# Shaping a minibinder for an ImmA/IrrE family peptidase

The target is an ImmA/IrrE family metallo-endopeptidase from Acetilactobacillus jinshanensis.

Target sequence: MVATMIIDDVINDLVAFAKRHHIIIKFLKMPSGMRSLAFIKQKFIIINTNCPESQLPFKIAHELGHVLLESDDRIFHSKSMDNRFSSEGTANDVALHLLIKFYLDECEEYNLNSVQPIMEQLHIAPKFLAKVQRITKECLTH

Starting binder sequence: MSELEALPFFIAGAILSLEDLQQAVERGDNEQTIDDAREVQWMLKILKERIERVIKELRGENN

This is the structural model for those sequences.
């Protein structure tokens, strides 16, 4: 109910964000388990929709992360660039920043003391708890 | 993923962009037509570049 509405809203925010940054997203039903694709130099992303809808925000944000890291988009370079992490880990960092930003944009009031609603409503894996806490605090305090 | 293995995704993307443009033109939605036409231009550009690389791959040319 409420969780379903936030998922759709965040998806729309991610798609609008991609459009503003000249990134093409296409949604295709591909074989189950096949990974979504980022053709980074072409700024072209294909999202496999053969998955639960709850997984789409992270999948979209993750592929956007790959493209944004190579596009010189200054919004995320200083916070996401850590040479100690793999490219997949760095793309996840960008993905979390996007997801949290758009979640907070859709929520008019938020309690800084808990990130449980963000984790639950966007289906973010528990292993990211510490990162979500840090990013949420950064977004709320500037 | 090889150039050839990726080609169907570029084809599918171009087809979807063309279908969107066609619908915008048929509706008479001029602003959407401009937006969709620009996306088609981009999709056709990257499809053309992919096709060129596929031809080189199939001929065994490496540049």
């Amino acid at each position: 109910m409420v969780a379903t509405m936030i998922i759709d809203d965040v998806i729309n925010d991610l798609v609008a964000f991609a459009k503003r940054h000249h990134i093409i997203i296409k949604f295709l039903k591909m074989p189950s388990g096949m990974r979504s694709l980022a053709f980074i130099k072409q700024k072209f992303i294909i999202i496999n929709t053969n998955c639960p809808e709850s997984q789409l925000p992270f999948k979209i944000a993750h592929e956007l992360g790959h493209v944004l890291l190579e596009s010189d988009d200054r919004i995320f370079h200083s916070k996401s660039m850590d040479n100690r992490f793999s490219s997949e880990g760095t793309a996840n960092d960008v993905a979390l920043h996007l997801l949290i930003k758009f979640y907070l944009d859709e929520c008019e009031e938020y309690n800084l003391n808990s990130v449980q609603p963000i984790m639950e409503q966007l289906h973010i894996a528990p292993k990211f708890l510490a990162k979500v806490q840090r990013i949420t605090k950064e977004c709320l305090t500037h | 993923m090889s150039e050839l293995e990726a080609l169907p995704f570029f084809i599918a993307g171009a087809i979807l962009s063309l279908e969107d443009l066609q619908q915008a033109v048929e509706r008479g939605d001029n602003e959407q037509t401009i937006d969709d036409a620009r996306e088609v231009q981009w999709m056709l550009k990257i499809l053309k570049e992919r096709i060129e690389r596929v031809i080189k791959e199939l001929r065994g040319e490496n540049n």

Every structure and every effect on binding here is a computed prediction, presumably reasonable but never measured.

## The surface and contact face of the helices

Trial 1. Gln23, in binder helix 1, makes no lasting contact with the target. Does p.Gln23Lys weaken predicted binding?

Result: No, predicted binding is stronger, and this variant becomes the incumbent, the best design so far and the basis for further changes. Lys23 has no lasting target partner either, so the contacts do not explain the gain.

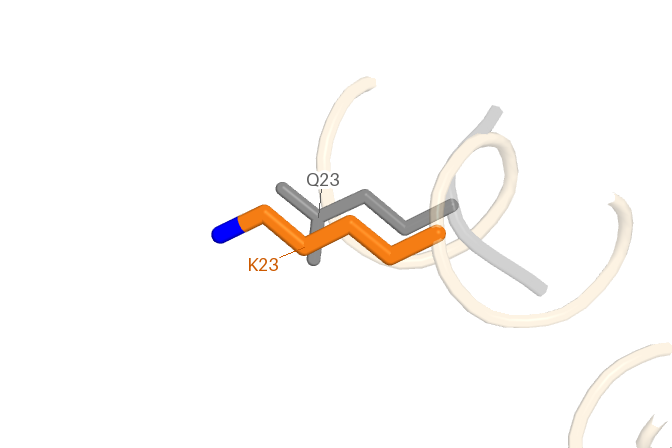
Close-up of p.Gln23Lys, with the old side chain gray and the new one orange; target residues, blue in close-ups, are too distant to appear. Each close-up shows one of several predicted models, with close polar atoms joined by dashes; the text follows the consensus of the predictions, so the two can differ.

Trial 2. Binder Trp42 rests on target Ile24 and hydrogen-bonds to the backbone of target Gln42. Binder Gly13 grazes target Lys26 and Phe44, and binder Arg50 grazes target Phe39 and Gln42. Should p.Gly13Ala + p.Trp42Arg + p.Arg50Gln count as a gain-of-binding variant?

Result: No, it is predicted to lose a great deal of binding. No reliable bound arrangement emerges, and this trial cannot assign blame to any one change.

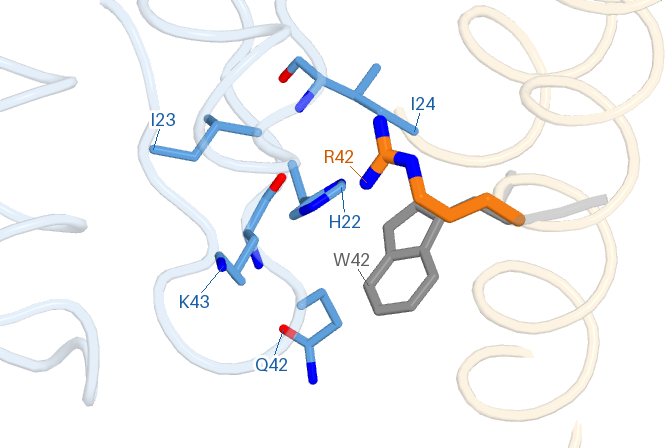
The p.Trp42Arg change, overlaid on the incumbent's pose, with target His22, Ile24, Gln42 and Lys43.

Trial 3. Phe10, in binder helix 1, lies against target Phe39, Gln42 and Phe44. What is the expected outcome of p.Phe10Leu relative to the incumbent?

Result: Binding is likely much impaired. Leu10 still reaches target Phe39 and Phe44 but leaves target Gln42, against which binder Trp42 now leans. Binder Phe9 loses target Phe39 and Ile46, and binder Ile46 loses target Phe44. In this setting, trading a flat ring for leucine may unsettle the neighbouring packing.

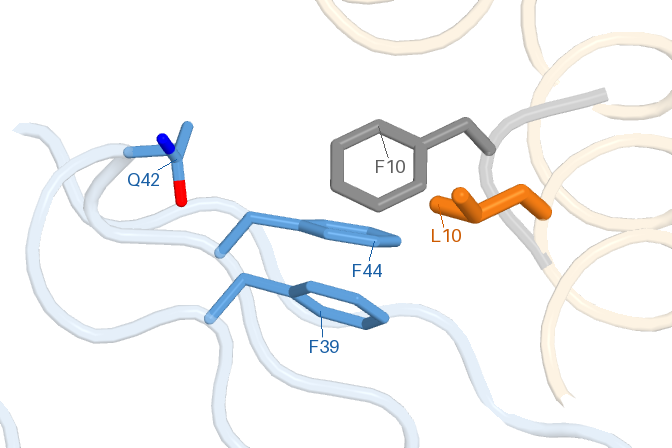
The p.Phe10Leu change with target Phe39, Gln42 and Phe44.

## Along helix 2

Trial 4. Binder Ile46 sits against target Gln42 and Phe44. Is predicted binding lower or higher after p.Ile46Leu?

Result: Neither; it is essentially the same, so the incumbent stays. Leu46 keeps the same partners, plausibly because it is similarly sized and nonpolar. Binder Glu39 slips off target Ile24 and binder Trp42 loses its hydrogen bond, at no evident net cost.

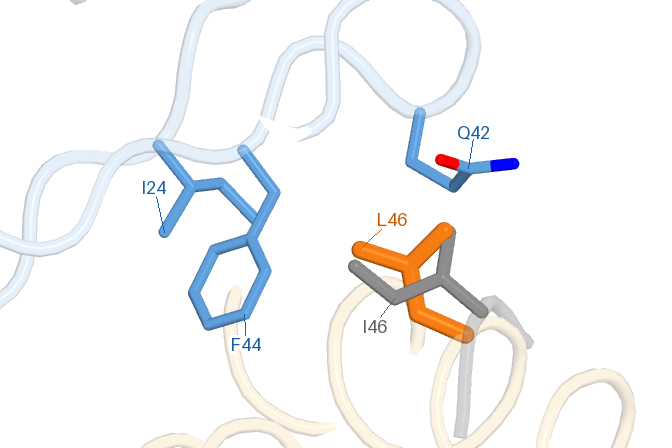
The p.Ile46Leu change with target Ile24, Gln42 and Phe44.

Trial 5. Binder Trp42 covers target Ile24 while bonding to the backbone of target Gln42. Does p.Trp42Arg alone make a weaker binder?

Result: Yes, a much weaker one in the prediction, with no dependable placement on the target. Among these neighbours, a flexible, charged arginine apparently cannot stand in for the broad, rigid ring. This change could account for the loss in trial 2.

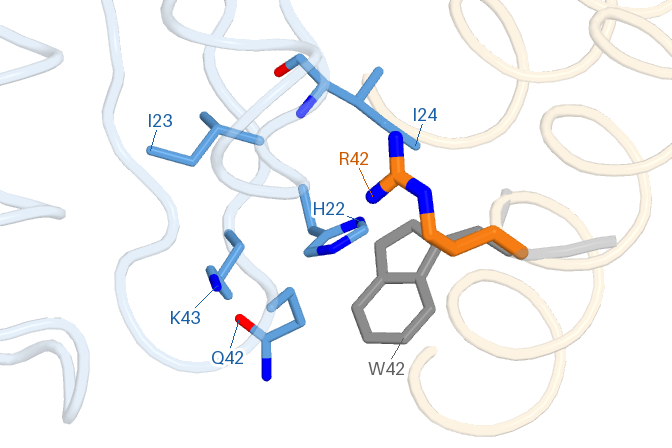
The p.Trp42Arg change, overlaid on the incumbent's pose, with target His22, Ile24, Gln42 and Lys43.

Trial 6. Binder Arg59, late in helix 2, has no persistent target partner. Should p.Arg59Glu be considered a gain in binding?

Result: No, the predicted effect is neutral, and the change is not kept. Glu59 also has no persistent partner, which probably explains why reversing the charge matters little.

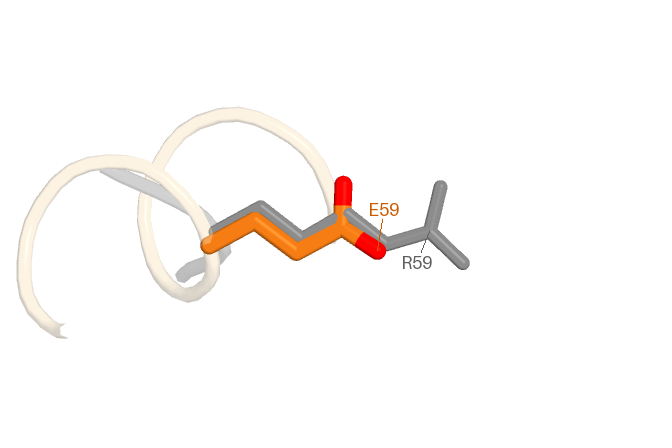
The p.Arg59Glu change, with no target residue near enough to draw.

## Across the target's strands and beyond them

Trial 7. In binder helix 1, Ala6 touches target Phe39, Phe10 touches target Phe39, Gln42 and Phe44, and Leu16 touches target Lys26. How is p.Ala6Lys + p.Phe10Val + p.Leu16Met expected to compare with the incumbent?

Result: Predicted binding improves, and all three changes carry forward. Lys6 spans target Leu37 and Phe39, Val10 holds target Phe39 and Phe44, and Met16 meets target Leu28. Binder Met1 moves from target Leu37 to Met34, binder Phe9 trades target Phe39 and Ile46 for Pro31, and binder Trp42 adds target His22. The long lysine and methionine chains may offset the smaller valine by reaching nonpolar surface, though no change can be credited individually.

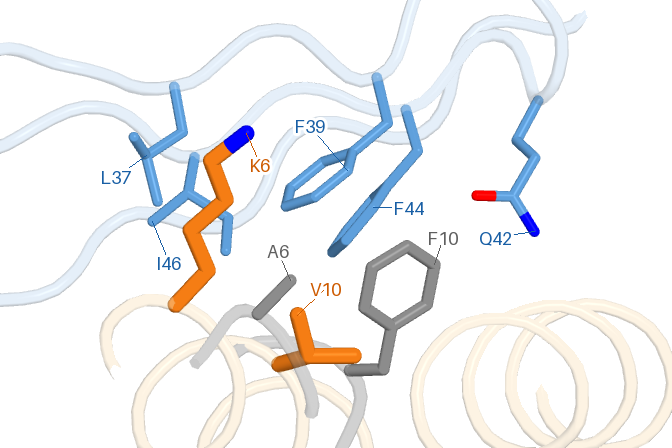
The p.Ala6Lys and p.Phe10Val changes with target Leu37, Phe39, Gln42 and Phe44.

Trial 8. Binder Trp42 now leans on target His22 and Ile24. Is binding lower or higher after p.Trp42Arg in this incumbent?

Result: Predicted binding is far lower, and the complex has no trustworthy geometry. Again, the lost ring packing seems to go uncompensated when arginine arrives alone.

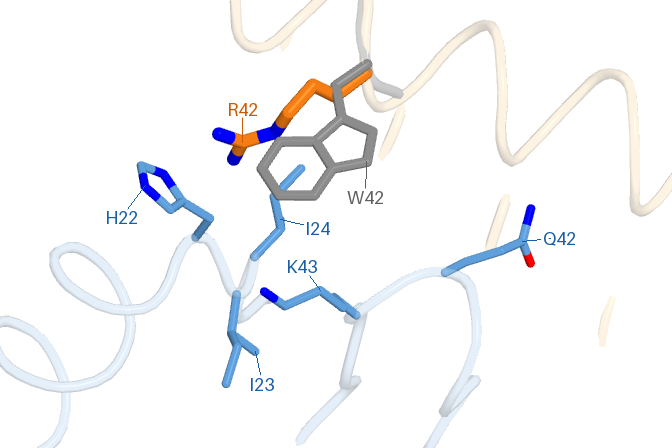
The p.Trp42Arg change, overlaid on the incumbent's pose, with target His22, Ile24, Gln42 and Lys43.

Trial 9. Gly13, in binder helix 1, only brushes target Lys26 and Leu28. Does p.Gly13Ala weaken binding?

Result: No, predicted binding is equivalent, and the incumbent stays. The added methyl group settles against target Lys26 and Phe44, while binder Met43 loses target Lys26. These effects may roughly cancel.

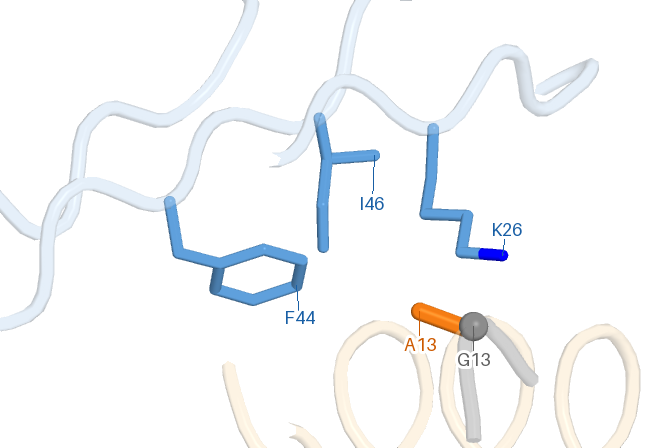
The p.Gly13Ala change with target Lys26, Phe44 and Ile46.

Trial 10. Binder Arg59 still lacks a lasting target contact. Is p.Arg59Glu a gain-of-binding variant in this background?

Result: No, computed binding is about the same, and Arg59 remains. Glutamate finds no lasting partner either, suggesting that the position lies outside the interface.

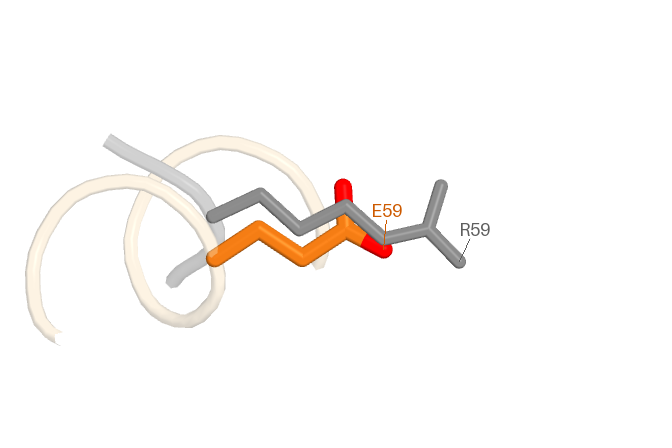
The p.Arg59Glu change, with no target residue in drawing range.

## The interface core and its rim

Trial 11. Binder Met16 contacts target Leu28, binder Trp42 contacts target His22 and Ile24, and binder Ile46 contacts target Gln42 and Phe44. What outcome is expected for p.Met16Val + p.Trp42His + p.Ile46Leu?

Result: Predicted binding is severely impaired, with no convincing docked structure. Leu46 is tolerated in the earlier background of trial 4, so suspicion falls on the shorter reach of valine and the smaller ring of histidine, though neither is isolated.

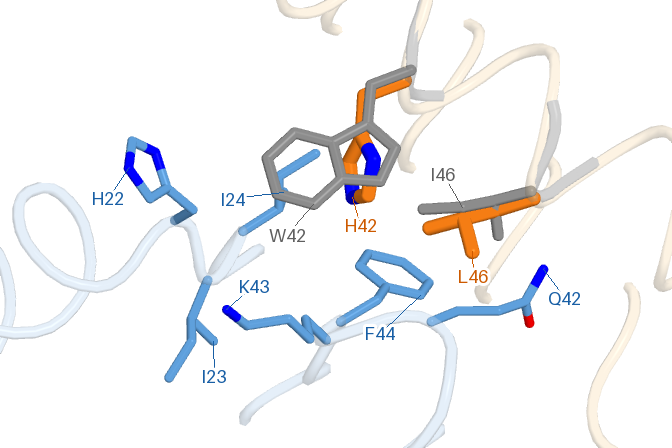
The p.Trp42His and p.Ile46Leu changes, overlaid on the incumbent's pose, with target His22, Ile24, Gln42 and Phe44.

Trial 12. Binder Phe9 nestles among target Met30, Pro31, Met34 and Leu37. Binder Glu39 forms a salt bridge with target Lys26, while binder Arg50 lies on target Phe39 and hydrogen-bonds to target Gln42. Is binding lower or higher after p.Phe9Tyr + p.Glu39Met + p.Arg50Lys?

Result: Much lower, as modelled, and the binder's placement is uncertain. Tyrosine brings a hydroxyl to a greasy patch, methionine cannot form a salt bridge, and lysine lacks arginine's flat hydrogen-bonding tip. Any of these could contribute.

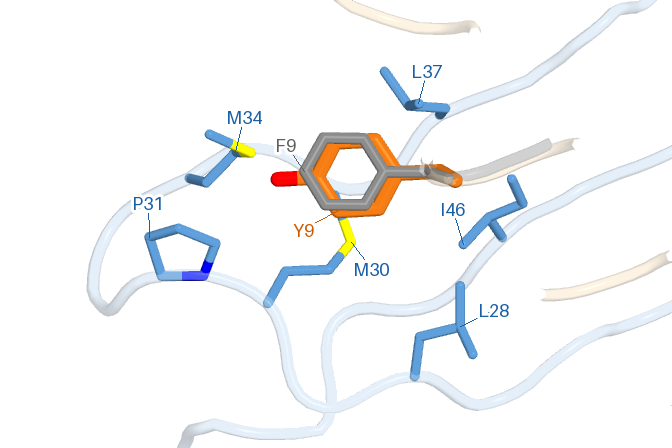
The p.Phe9Tyr change, overlaid on the incumbent's pose, with target Met30, Pro31, Met34 and Leu37.

Trial 13. Binder Met1, in the opening loop, touches target Met34. Binder Val10 touches target Phe39 and Phe44, and binder Glu49 touches target Gln42. Does p.Met1Trp + p.Val10Met + p.Glu49Leu make a weaker binder?

Result: Yes, it is predicted to be far weaker. Larger side chains at binder positions 1 and 10 might disturb the fit, and leucine offers glutamine no polar partner. Without a reliable bound structure, the cause stays open.

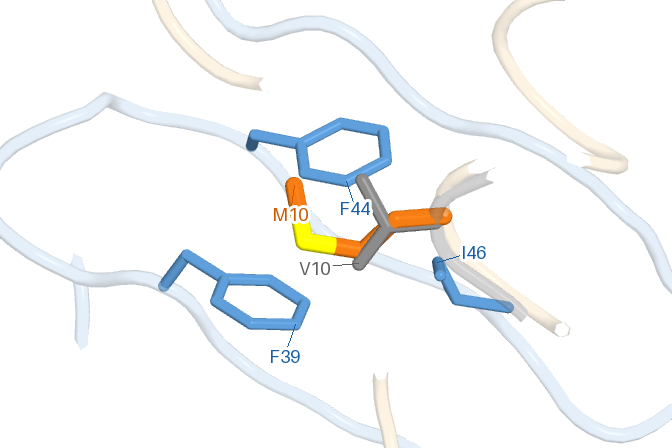
The p.Val10Met change with target Phe39, Phe44 and Ile46.

## Around target Lys26 and Gln42

Trial 14. Binder Gly13 skims target Lys26 and Leu28, and binder Trp42 rests on target His22 and Ile24. Binder Arg50 contacts target Phe39 and hydrogen-bonds to target Gln42. Should p.Gly13Ala + p.Trp42Arg + p.Arg50Gln count as a gain-of-binding variant here?

Result: Yes, it gains predicted binding and becomes the incumbent. Arg42 lies along target Ile24 and hydrogen-bonds to the backbone of target His22, Gln42 and Lys43, a role suited to its donor-rich tip. Ala13 fits against target Lys26 and Phe44, while Gln50 only grazes target Phe39. Binder Met1 adds target Leu37, binder Met16 adds target Lys26, and binder Glu49 switches from packing to hydrogen bonding with target Gln42. Binder Val10 loses target Phe44, and binder Met43 loses target Lys26.

The same trio fares badly in trial 2, so its benefit depends on the changes from trial 7. Even with those, p.Trp42Arg alone is harmful and p.Gly13Ala alone is neutral. Perhaps removing Arg50's charge, filling the space at position 13, or both lets Arg42 settle.

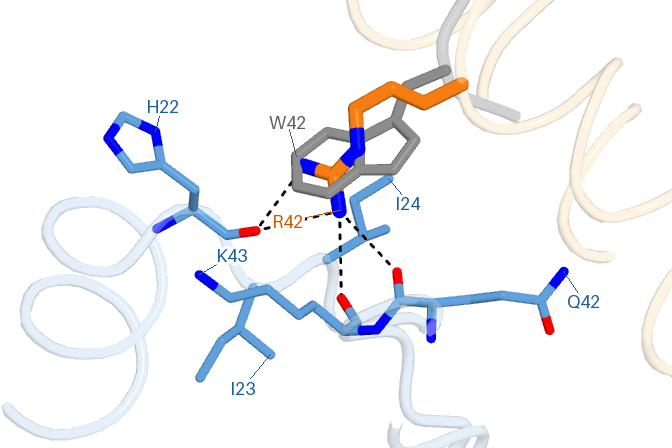
The p.Trp42Arg change with target His22, Ile24, Gln42 and Lys43.

Trial 15. Binder Glu39 touches target Ile24 and pairs with target Lys26. Binder Ile46 lies against target Gln42 and Phe44, and binder Gln50 brushes target Phe39. What is the expected outcome of p.Glu39Lys + p.Ile46Ser + p.Gln50Glu?

Result: Binding is expected to be heavily impaired, and no credible complex emerges. Lys39 may repel target Lys26, and small, polar Ser46 may leave target Phe44 uncovered, but the three changes cannot be separated.

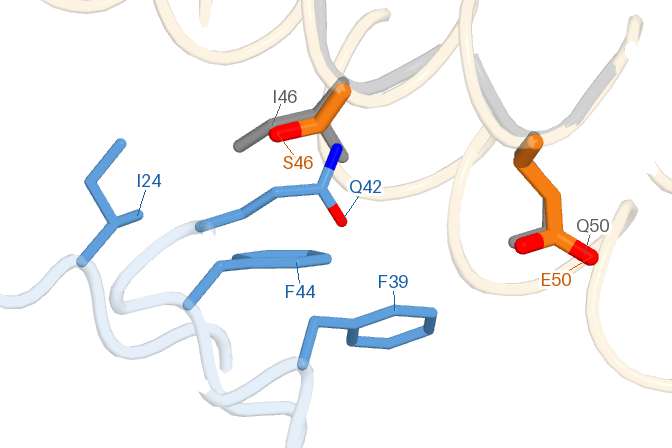
The p.Ile46Ser and p.Gln50Glu changes, overlaid on the incumbent's pose, with target Ile24, Phe39, Gln42 and Phe44.

Trial 16. Glu49, in binder helix 2, hydrogen-bonds to target Gln42. Is predicted binding lower or higher after p.Glu49Ala?

Result: Neither; it is essentially unchanged, and Glu49 stays. Ala49 scarcely reaches target Gln42, so the hydrogen bond appears dispensable, perhaps because water can replace it.

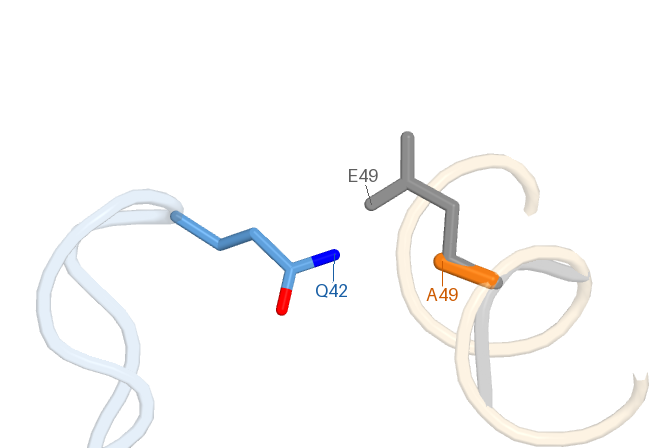
The p.Glu49Ala change with target Gln42.

Trial 17. Target Lys26 forms a hydrogen bond with binder Ser17 and a salt bridge with binder Glu39, which also touches target Ile24. Binder Ile46 meets target Gln42 and Phe44. Does p.Ser17Asn + p.Glu39Gln + p.Ile46Leu weaken binding?

Result: Yes, predicted binding falls sharply. Asn17 and Gln39 hydrogen-bond to target Lys26, Gln39 keeps target Ile24, and Leu46 adds target Phe39. Target Leu37 passes from binder Met1 to Lys6, binder Met16 loses target Lys26, and binder Met43 loses target Ile24. A neutral amide may be a poor substitute for the salt bridge, although that change is not tested alone.

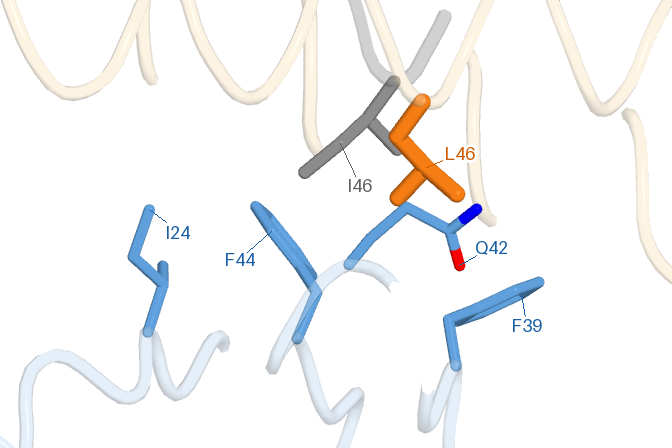
The p.Ile46Leu change with target Ile24, Phe39, Gln42 and Phe44.

## The whole interface

The best design is the incumbent from trial 14, predicted to bind far better than the start. It carries p.Ala6Lys + p.Phe10Val + p.Gly13Ala + p.Leu16Met + p.Gln23Lys + p.Trp42Arg + p.Arg50Gln.

Final binder sequence: MSELEKLPFVIAAAIMSLEDLQKAVERGDNEQTIDDAREVQRMLKILKEQIERVIKELRGENN

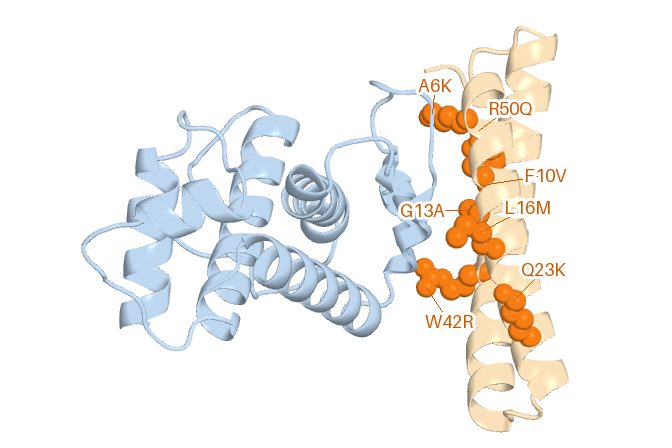
The final complex, with the target pale blue, the binder pale orange and side chains that differ from the start as orange spheres.

The predictions favor nonpolar cover for the target's strands and adjoining loop. Binder Met1 and Phe9 share the patch formed by target Met30, Pro31, Met34 and Leu37, while binder Lys6 and Val10 cover target Phe39. Binder Ala12 and Met16 meet target Leu28, and binder Ala13, Met43 and Ile46 meet target Phe44.

They also favor polar partners for target Lys26, supplied by binder Ser17 and acidic Glu39. Binder position 42 suits tryptophan, or a backbone-bonding arginine when Ala13, Gln50 and the changes from trial 7 accompany it. Binder positions 49 and 59 tolerate alanine and glutamate, respectively.

The predictions disfavor introducing Arg42 or Leu10 alone. Less certainly, because the evidence comes from combined changes, they argue against removing the negative charge at binder position 39, making positions 9 or 46 more polar, or shrinking positions 16 and 42 together.